# Fitting a helical minibinder to a bacterial DUF4440 protein

The starting design was a 69-residue minibinder with three helices, set against a bacterial DUF4440 domain-containing protein.

Target sequence: MTDTDAIRQTIANAEKHQNDTDEFIALHTADALIVNIAGRRVLGRGAIREAMERALATPLAKVLTRTEIVDIRFTTPDVALVSCMKHVSDEREDGGELPAKGSLTYVVAREGDDWKIALAQTTPIVS

Starting binder: DDDESDEEVERRARRLFKFFLSDFVGEPSDEEADEDFEAFARLMGRLYGNEKLAEALRRLYREFKEANQ

Modelled complex:
Amino acid sequence: MTDTDAIRQTIANAEKHQNDTDEFIALHTADALIVNIAGRRVLGRGAIREAMERALATPLAKVLTRTEIVDIRFTTPDVALVSCMKHVSDEREDGGELPAKGSLTYVVAREGDDWKIALAQTTPIVS
Amino acid sequence: DDDESDEEVERRARRLFKFFLSDFVGEPSDEEADEDFEAFARLMGRLYGNEKLAEALRRLYREFKEANQ
């Protein structure tokens, strides 16, 4: 498996397990940072777990999302920037209005044979 | 942006509301969720240059919370 394939797999697993707290957390480095869409910083696996568990218990959360990798760029052999398009609602029925989109940026870092998420941040796309 | 109809604003608000709900991780508390939503609504109003959009988002959030009580 190439480094690029391994990175794609990590990102795909993050999407797949976004409702599976233990699996989602395992994809992250110990001191990973998630910056949510409102700018709140959630630092470290412990804080990420707590925020995720609370979100999954609230009636406010639960929509389908899809993540499309646009670019993978290595800054060093062990660190990559992963540029993604995040799509909310998988409604591709007609040529009407586009779904809401965000630029989702990951920083991923090599840990042994694995690539782990060190940073995740989404910025809304204004169009 | 300046001349969006009320219908266009409503469609955009509904799309952005779903986008907010799709974030990976939530907030540690309901109070923090309310704070984050307000920050998001304000940011969208500023980015699109349209206070009607921010108000539509606030209304959608209130309705969503009421429906899920």
């Amino acid at each position: 498996m190439t480094d690029t394939d391994a990175i794609r797999q990590t990102i795909a697993n993050a999407e797949k397990h976004q409702n599976d707290t233990d699996e989602f957390i395992a994809l992250h480095t110990a001191d990973a940072l998630i910056v949510n869409i409102a700018g709140r910083r959630v630092l470290g696996r412990g804080a990420i777990r707590e925020a995720m568990e609370r979100a999954l218990a609230t009636p406010l959360a639960k929509v389908l999302t899809r993540t499309e990798i646009v670019d993978i760029r290595f800054t060093t052999p062990d660190v990559a920037l992963v540029s993604c398009m995040k799509h909310v609602s998988d409604e591709r029925e007609d040529g009407g209005e586009l779904p809401a989109k965000g630029s989702l940026t990951y920083v991923v870092a090599r840990e042994g044979d694995d690539w782990k998420i060190a940073l995740a941040q989404t910025t809304p796309i204004v169009s | 942006d300046d001349d969006e109809s009320d219908e266009e604003v409503e469609r955009r608000a509904r799309r952005l509301f779903k986008f907010f709900l799709s974030d990976f991780v939530g907030e540690p508390s309901d109070e923090e969720a309310d704070e984050d939503f307000e920050a998001f609504a304000r940011l969208m109003g500023r980015l699109y240059g349209n206070e009607k959009l921010a108000e539509a988002l606030r209304r959608l959030y209130r309705e969503f919370k009421e429906a899920n009580q």

The binder's first helix lay across the target's strands and loops, with Phe19 against target Ile37, Val88 and their neighbours. The following loop brought binder Phe24 up to hydrophobic target residues. The second helix presented acidic side chains to target Arg40, and the third rested near target Pro59 and Leu60.

All structures and binding outcomes here are computational predictions, not experimental measurements. Each trial made one or more substitutions in the binder and was compared with the baseline, the best design up to that point.

## The first helix and the target's strands

Trial 1 made Lys18Leu, where the lysine only grazed target Val63 and Val88. The variant ranked about level with the baseline and was not kept. Leucine settled against both valines and target Asp90, but this extra packing brought no evident benefit.

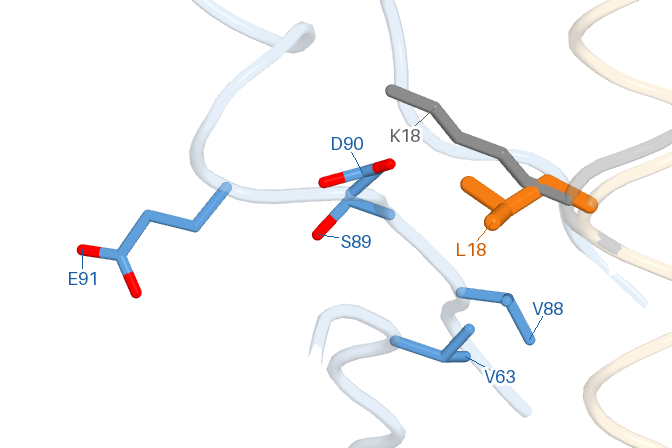
Lys18Leu near target Val63, Val88 and Asp90, with the old side chain in gray, the new one in orange and target residues in blue. Here and below, any dashes link polar atoms that lie close in one sampled model; the text goes by what most predictions agree on, which may be fewer bonds.

Trial 2 tested Phe19Trp. The phenylalanine sat among target Ile37, Val88, Ala100, Lys101, Gly102, Thr122 and Pro124. Tryptophan ranked lower, and the model could not place the binder reliably. The site may be too closely fitted for a larger ring system.

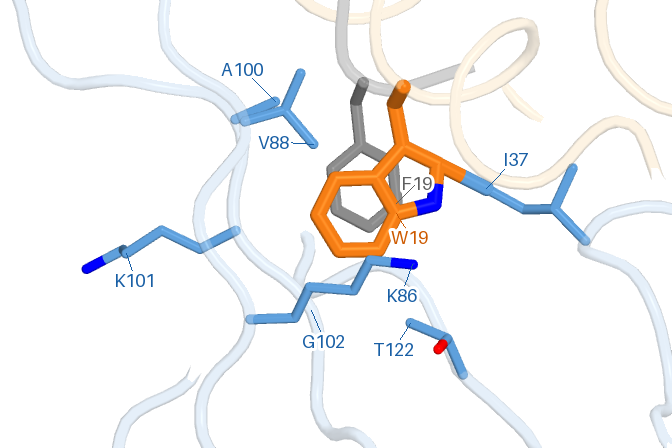
Phe19Trp with target Ile37, Val88, Ala100, Gly102 and nearby residues.

Trial 3 combined Leu21Trp/Val25Ile/Tyr48Phe. Leu21 had touched target Leu60 and Val63, Val25 had touched Ile34 and Val42, and Tyr48 lay on Val126. The combination scored below the baseline and left the binding position uncertain. Added bulk at 21 or 25 could have caused crowding, but no single substitution can be blamed.

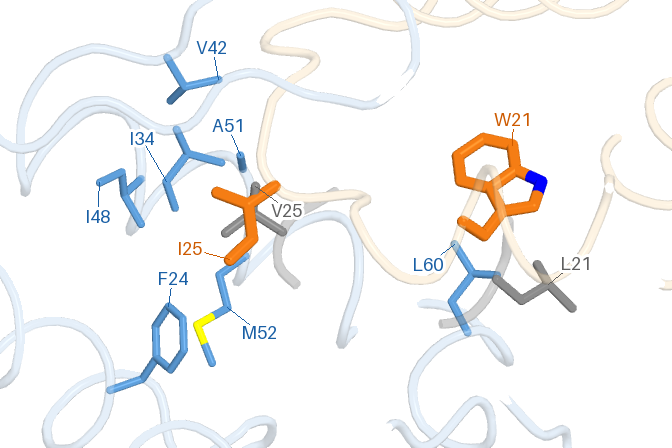
Val25Ile and Leu21Trp with target Ile34, Val42, Leu60 and surrounding residues.

## The loop and its flanking helices

In trial 4, Pro28Leu replaced a loop proline that made only glancing contact with target Arg40 and Arg54. This design ranked higher and became the baseline. Leu28 lay against Glu50 and Ala51 on a target helix. Binder Phe24 gained contact with target Ile48 and Ala51, and binder Asp23 formed a salt bridge with target Lys86, although Val25 left target Ile34. Leucine's longer reach and freer backbone probably helped the loop settle against that helix.

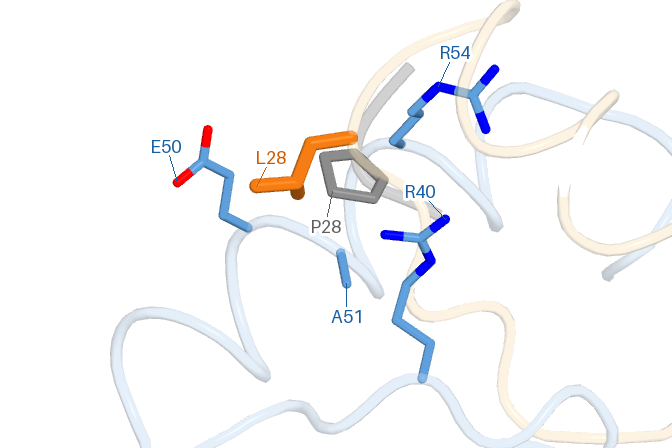
Pro28Leu beside target Arg40, Glu50, Ala51 and Arg54.

Trial 5 introduced Ser22Trp/Leu28Trp/Asp36Glu. Ser22 had touched target Val63 and Val88, with a backbone hydrogen bond to Lys86, and Leu28 held its new place on the target helix. Asp36 hydrogen-bonded to target Asn36 and paired with Arg40. The variant ranked far worse, with no dependable placement on the target. All three side chains grew, so crowding is plausible, though its location is unknown.

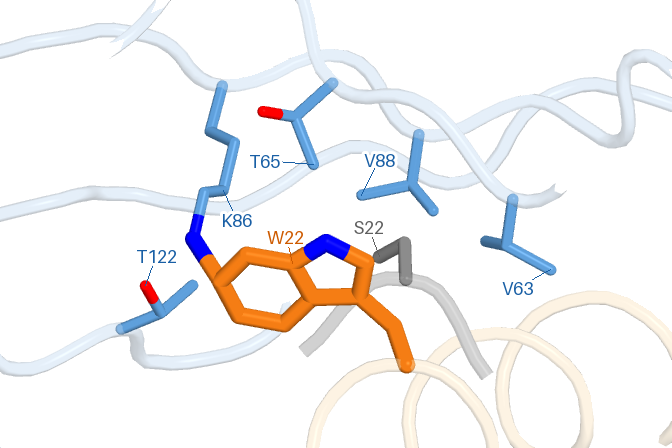
Ser22Trp near target Val63, Thr65, Lys86 and Val88.

Trial 6 made Lys18Arg/Asp23Asn/Glu27Ala. In the baseline, Lys18 touched target Asp90, Asp23 engaged Asn36, Ile37 and Lys86, and Glu27 hydrogen-bonded to Asn36. The trio outperformed the baseline in silico and was carried forward.

Arg18 formed a salt bridge with target Glu91. Asn23 stayed against Ile37 and held Lys86 through a hydrogen bond, while Ala27 made little contact. Elsewhere, binder Arg11 reached target Gly95, and Arg12 and Arg15 paired with target Glu97 and Glu91. Better charge matching along this acidic target loop may explain the gain, but the substitutions were not tested separately.

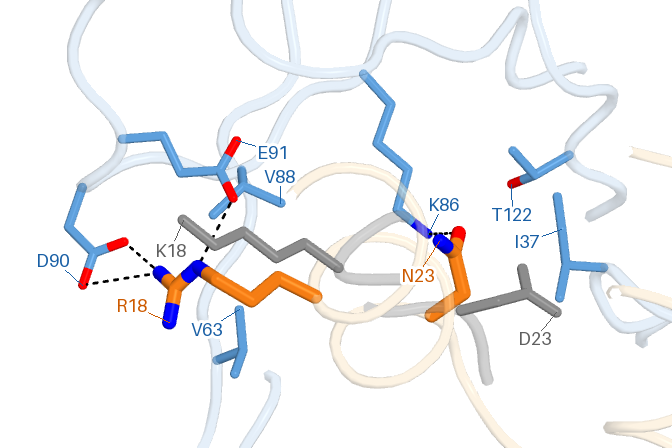
Asp23Asn and Lys18Arg with target Ile37, Lys86, Asp90 and Glu91.

Trial 7 paired Phe24Leu/Gly26Tyr. Binder Phe24 nestled against target Ile34, Ile48 and Met52, while Gly26 skimmed Asn36, Arg40, Val42 and Ala51. The pair scored far below the baseline. Leu24 turned up at target Leu60, Tyr26 took over the contact with Ile34, and the salt bridges from binder Arg12 and Arg15 disappeared. The loop apparently rearranged, whether from losing the ring, losing the flexible glycine, or both.

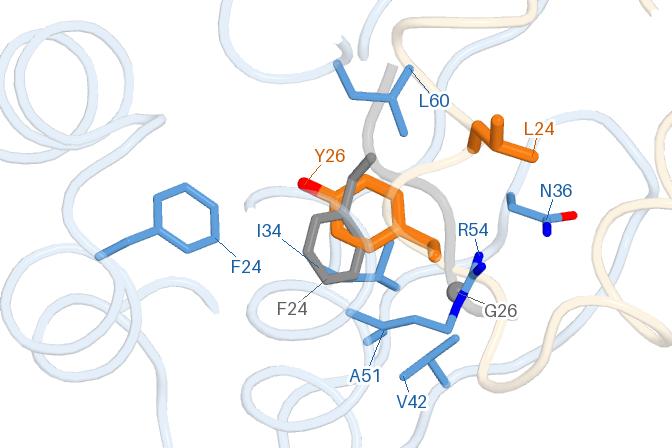
Gly26Tyr and Phe24Leu with target Ile34, Asn36, Val42 and Leu60.

## The second and third helices and their neighbours

Trial 8 tried Ala33Val/Ala39Arg/Leu43Val, at positions that just brushed target Arg54, Ala38 and Pro124, respectively. This variant was predicted to bind much more weakly. Neither valine kept a stable target contact, Arg39 remained marginal, and the first helix lost links to target Arg92, Gly95 and Glu97. The local contacts do not explain so large a drop. One possibility is that the valines, which favor helices less than alanine or leucine, disturbed the binder's own fold.

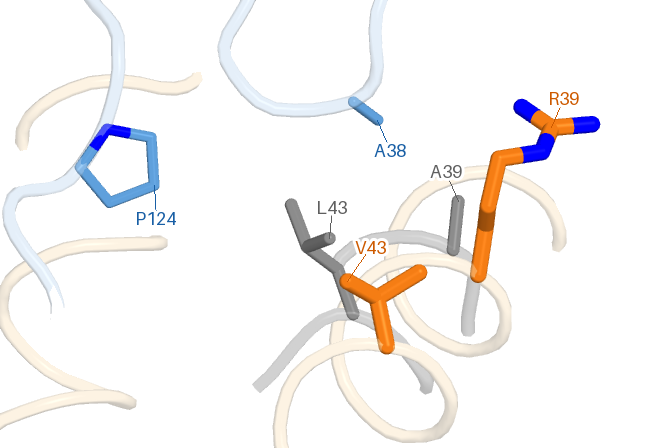
Ala39Arg and Leu43Val near target Ala38 and Pro124.

Trial 9 brought in Arg12Thr/Phe64Met. Arg12 had formed a salt bridge with target Glu97, and Phe64 rested on target Leu60. The result ranked below the baseline. Methionine still reached Leu60, but Thr12 had no lasting partner, and binder Arg11 and Arg15 also lost contacts with the acidic loop. A loosened hold there is a likely contributor, though removing the ring at 64 may also have mattered.

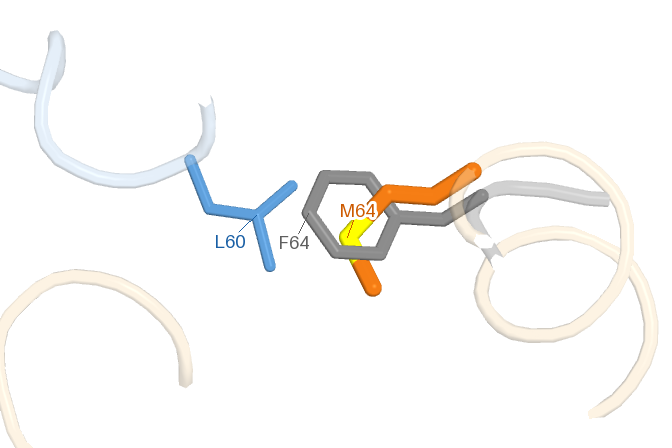
Phe64Met next to target Leu60.

Trial 10 made Val25Glu/Phe64Trp. By now Val25 only lightly touched target Asn36 and Ala51, while Phe64 lay on Leu60. The pair was predicted to bind more tightly and became the baseline. Glu25 touched target Ala55 and made a backbone hydrogen bond to Asn36, Trp64 kept the Leu60 contact, and binder Phe24 gained target Val42. A better-seated loop or a broader ring over Leu60 could account for the improvement. Glu25 formed no salt bridge, so its charge had no clear role.

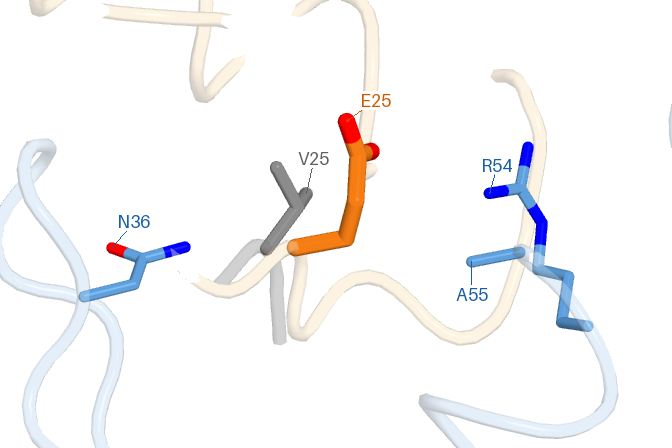
Val25Glu with target Asn36, Arg54 and Ala55.

Trial 11 tested Ser22Ala/Ala39Thr. Ser22 was touching target Val63, and Ala39 was only just within reach of target Ala38. The design underperformed in silico. Ala22 retained Val63 and Thr39 met Ala38 more fully, but binder Phe24 lost target Ile34, Val42 and Ile48. These small substitutions seem to have shifted the loop, at a cost that outweighed the new contact.

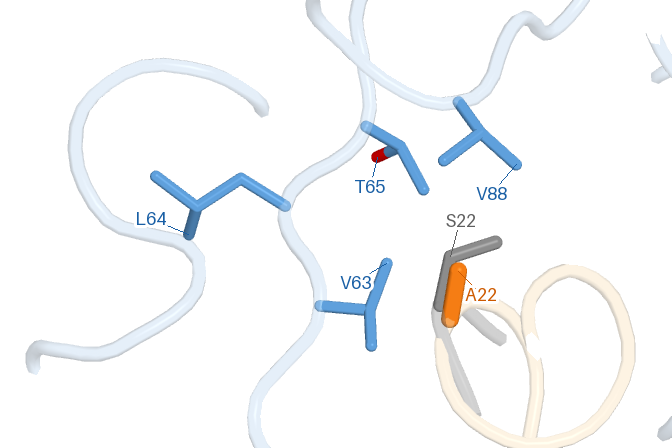
Ser22Ala near target Val63, Thr65 and Val88.

## The hydrophobic patches and the acidic loop

Trial 12 made Phe19Leu alone. In this baseline the ring contacted target Ile37, Val88, Ala100, Lys101 and Gly102. Leucine ranked far lower. It kept Ile37 and touched Pro124 but gave up the rest, and binder Arg18 lost its salt bridge with target Glu91. Taken with the tryptophan result, this suggests a site suited to a flat ring of phenylalanine's size.

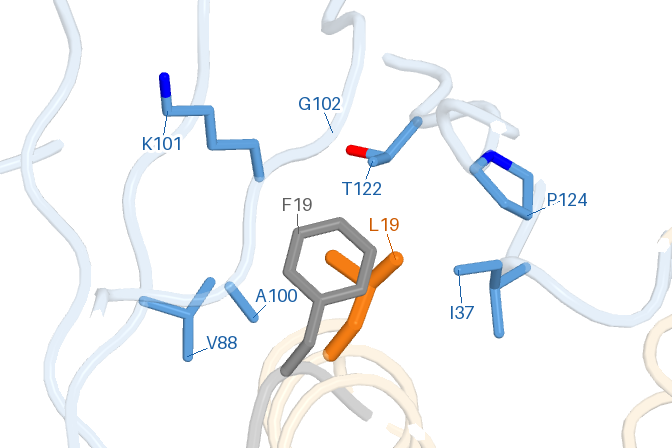
Phe19Leu among target Ile37, Val88, Ala100, Gly102 and Pro124.

Trial 13 combined Phe24Asn/Glu32Gln/Ala39Thr. Binder Phe24 was surrounded by target Ile34, Val42, Ile48, Ala51 and Met52. Glu32 had a salt bridge and a backbone hydrogen bond to target Arg40, and Ala39 grazed Ala38. The combination scored far below the baseline. Asn24 hardly reached target Asn36, Gln32 touched Arg40 without either bond, and Thr39 met Ala38. Both the vacated hydrophobic patch and the lost charge pair could have contributed.

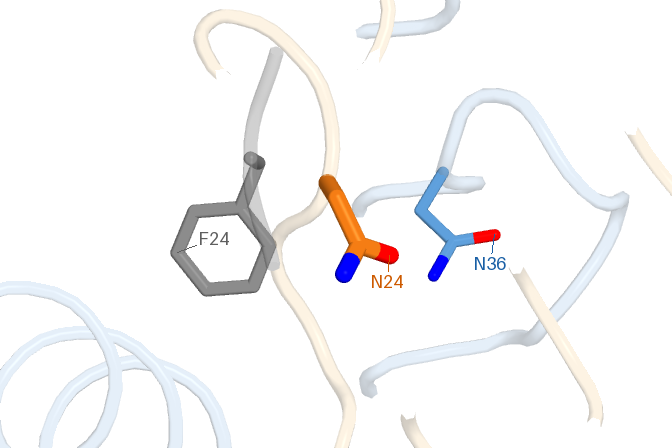
Phe24Asn near target Asn36, with the old binder laid onto the new pose.

Trial 14 introduced Arg15Asp/Phe40Tyr. Arg15 had hydrogen-bonded to the backbone of target Arg92 and leaned on Pro99, while Phe40 touched target Ile37. The ranking was essentially unchanged, so the baseline stayed. Tyr40 preserved the Ile37 contact, Asp15 made only faint contacts, and the bridge from binder Arg18 to target Glu91 was lost. Binder Arg12 found the backbone of target Ser127, which may have compensated. Arginine at 15 appeared dispensable in this setting.

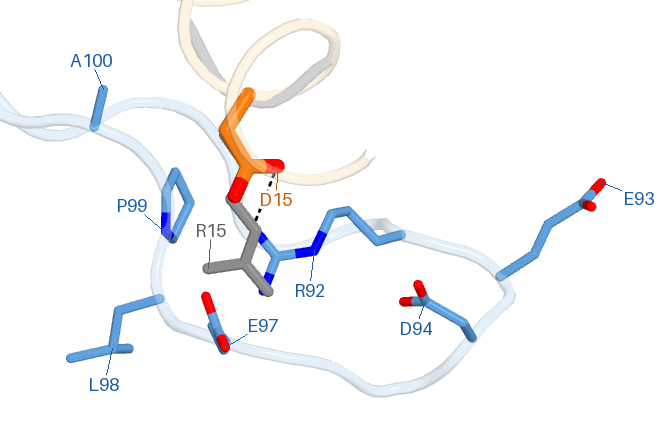
Arg15Asp beside the target loop from Arg92 to Ala100.

Trial 15 made Phe24Asn by itself, replacing the ring that lay among target Ile34, Val42, Ile48, Ala51 and Met52. Predicted binding was much weaker. Asn24 hydrogen-bonded to target Asn36 and touched Ile37, but left the hydrophobic patch. This substitution was therefore enough to cause a large loss, probably because a small polar amide cannot replace the buried surface of a phenyl ring.

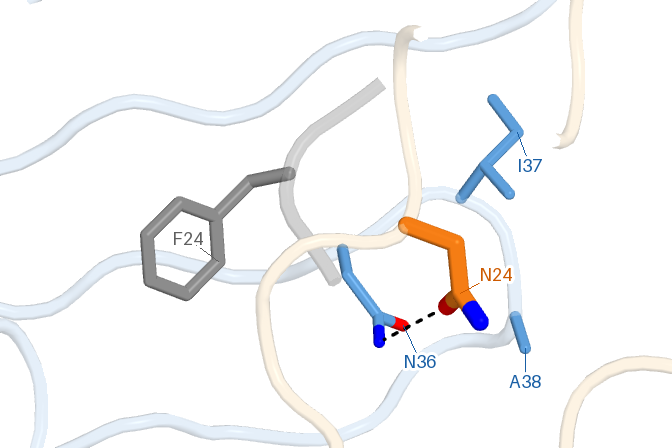
Phe24Asn with target Asn36, Ile37 and Ala38, the old binder overlaid on the new pose.

Trial 16 used Phe24Asn/Ser29Thr, changing the same ring along with a serine that made a backbone hydrogen bond to target Arg54. It ranked far worse than the baseline. Asn24 only skimmed target Asn36 and Ala55, and Thr29 scarcely met Arg54. Threonine did not rescue the missing ring, and its own effect could not be separated.

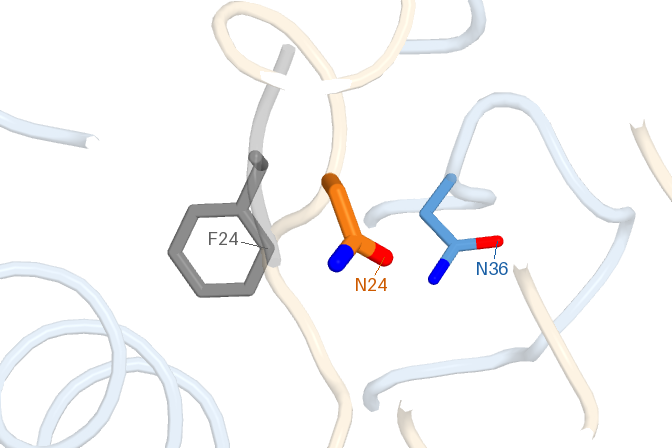
Phe24Asn beside target Asn36, with the old binder superimposed on the new pose.

Trial 17 made Arg15Glu/Leu16Phe/Tyr48Phe. Arg15 contacted target Arg92 and Pro99, Leu16 brushed Ala100, and Tyr48 rested on Val126. The variant underperformed in silico by a wide margin. Glu15 kept Pro99, Phe16 met Ala100 and Phe48 stayed on Val126, but binder Arg18 lost target Glu91 and binder Phe24 lost target Val42. Since aspartate at 15 was tolerated in trial 14, charge reversal alone is an unconvincing explanation. Glutamate's longer reach, bulk at 16 or the missing hydroxyl at 48 may have mattered.

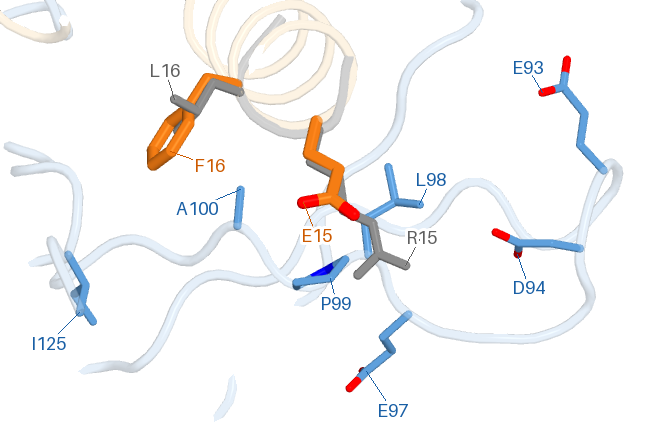
Arg15Glu and Leu16Phe near target Glu97, Pro99 and Ala100.

## What this target wants from a binder

The best design came from trial 10 and carried Lys18Arg/Asp23Asn/Val25Glu/Glu27Ala/Pro28Leu/Phe64Trp. It ranked far higher than the starting design, and its interface was modelled with confidence.

Final binder: DDDESDEEVERRARRLFRFFLSNFEGALSDEEADEDFEAFARLMGRLYGNEKLAEALRRLYREWKEANQ

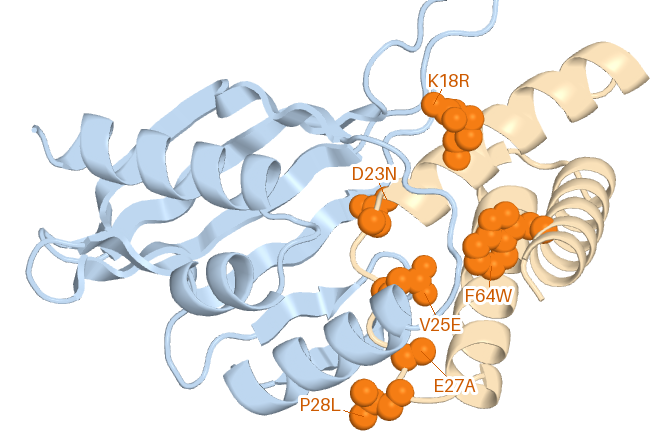
The final complex, with the target in pale blue, the binder in pale orange and side chains that differ from the start as orange spheres.

Above all, the predictions favor two binder phenylalanines. Phe19 fits between target Ile37, Val88 and the stretch from Ala100 to Gly102, where both leucine and tryptophan ranked lower. Phe24 covers target Ile34, Val42, Ile48, Ala51 and Met52, and every variant that replaced it fell far behind. Leucine at binder position 28, against target Glu50 and Ala51, was the only gain traced to a single substitution.

Around these anchors, the predictions favor complementary charges, though this evidence comes from combined substitutions and modelled contacts. Binder Arg12 and Arg18 pair with target Glu97 and Glu91, while binder Glu32, Glu35 and Asp36 gather around target Arg40. Binder Asn23 at target Lys86, Glu25 at Asn36 and Trp64 on Leu60 also belonged to improved designs.

The predictions argue against resizing the ring at 19, putting a small polar residue at 24, or adding several bulky side chains in and around the binder's loop. They also discourage peripheral changes that pull Phe24 from its patch, since new contacts elsewhere did not make up for that loss.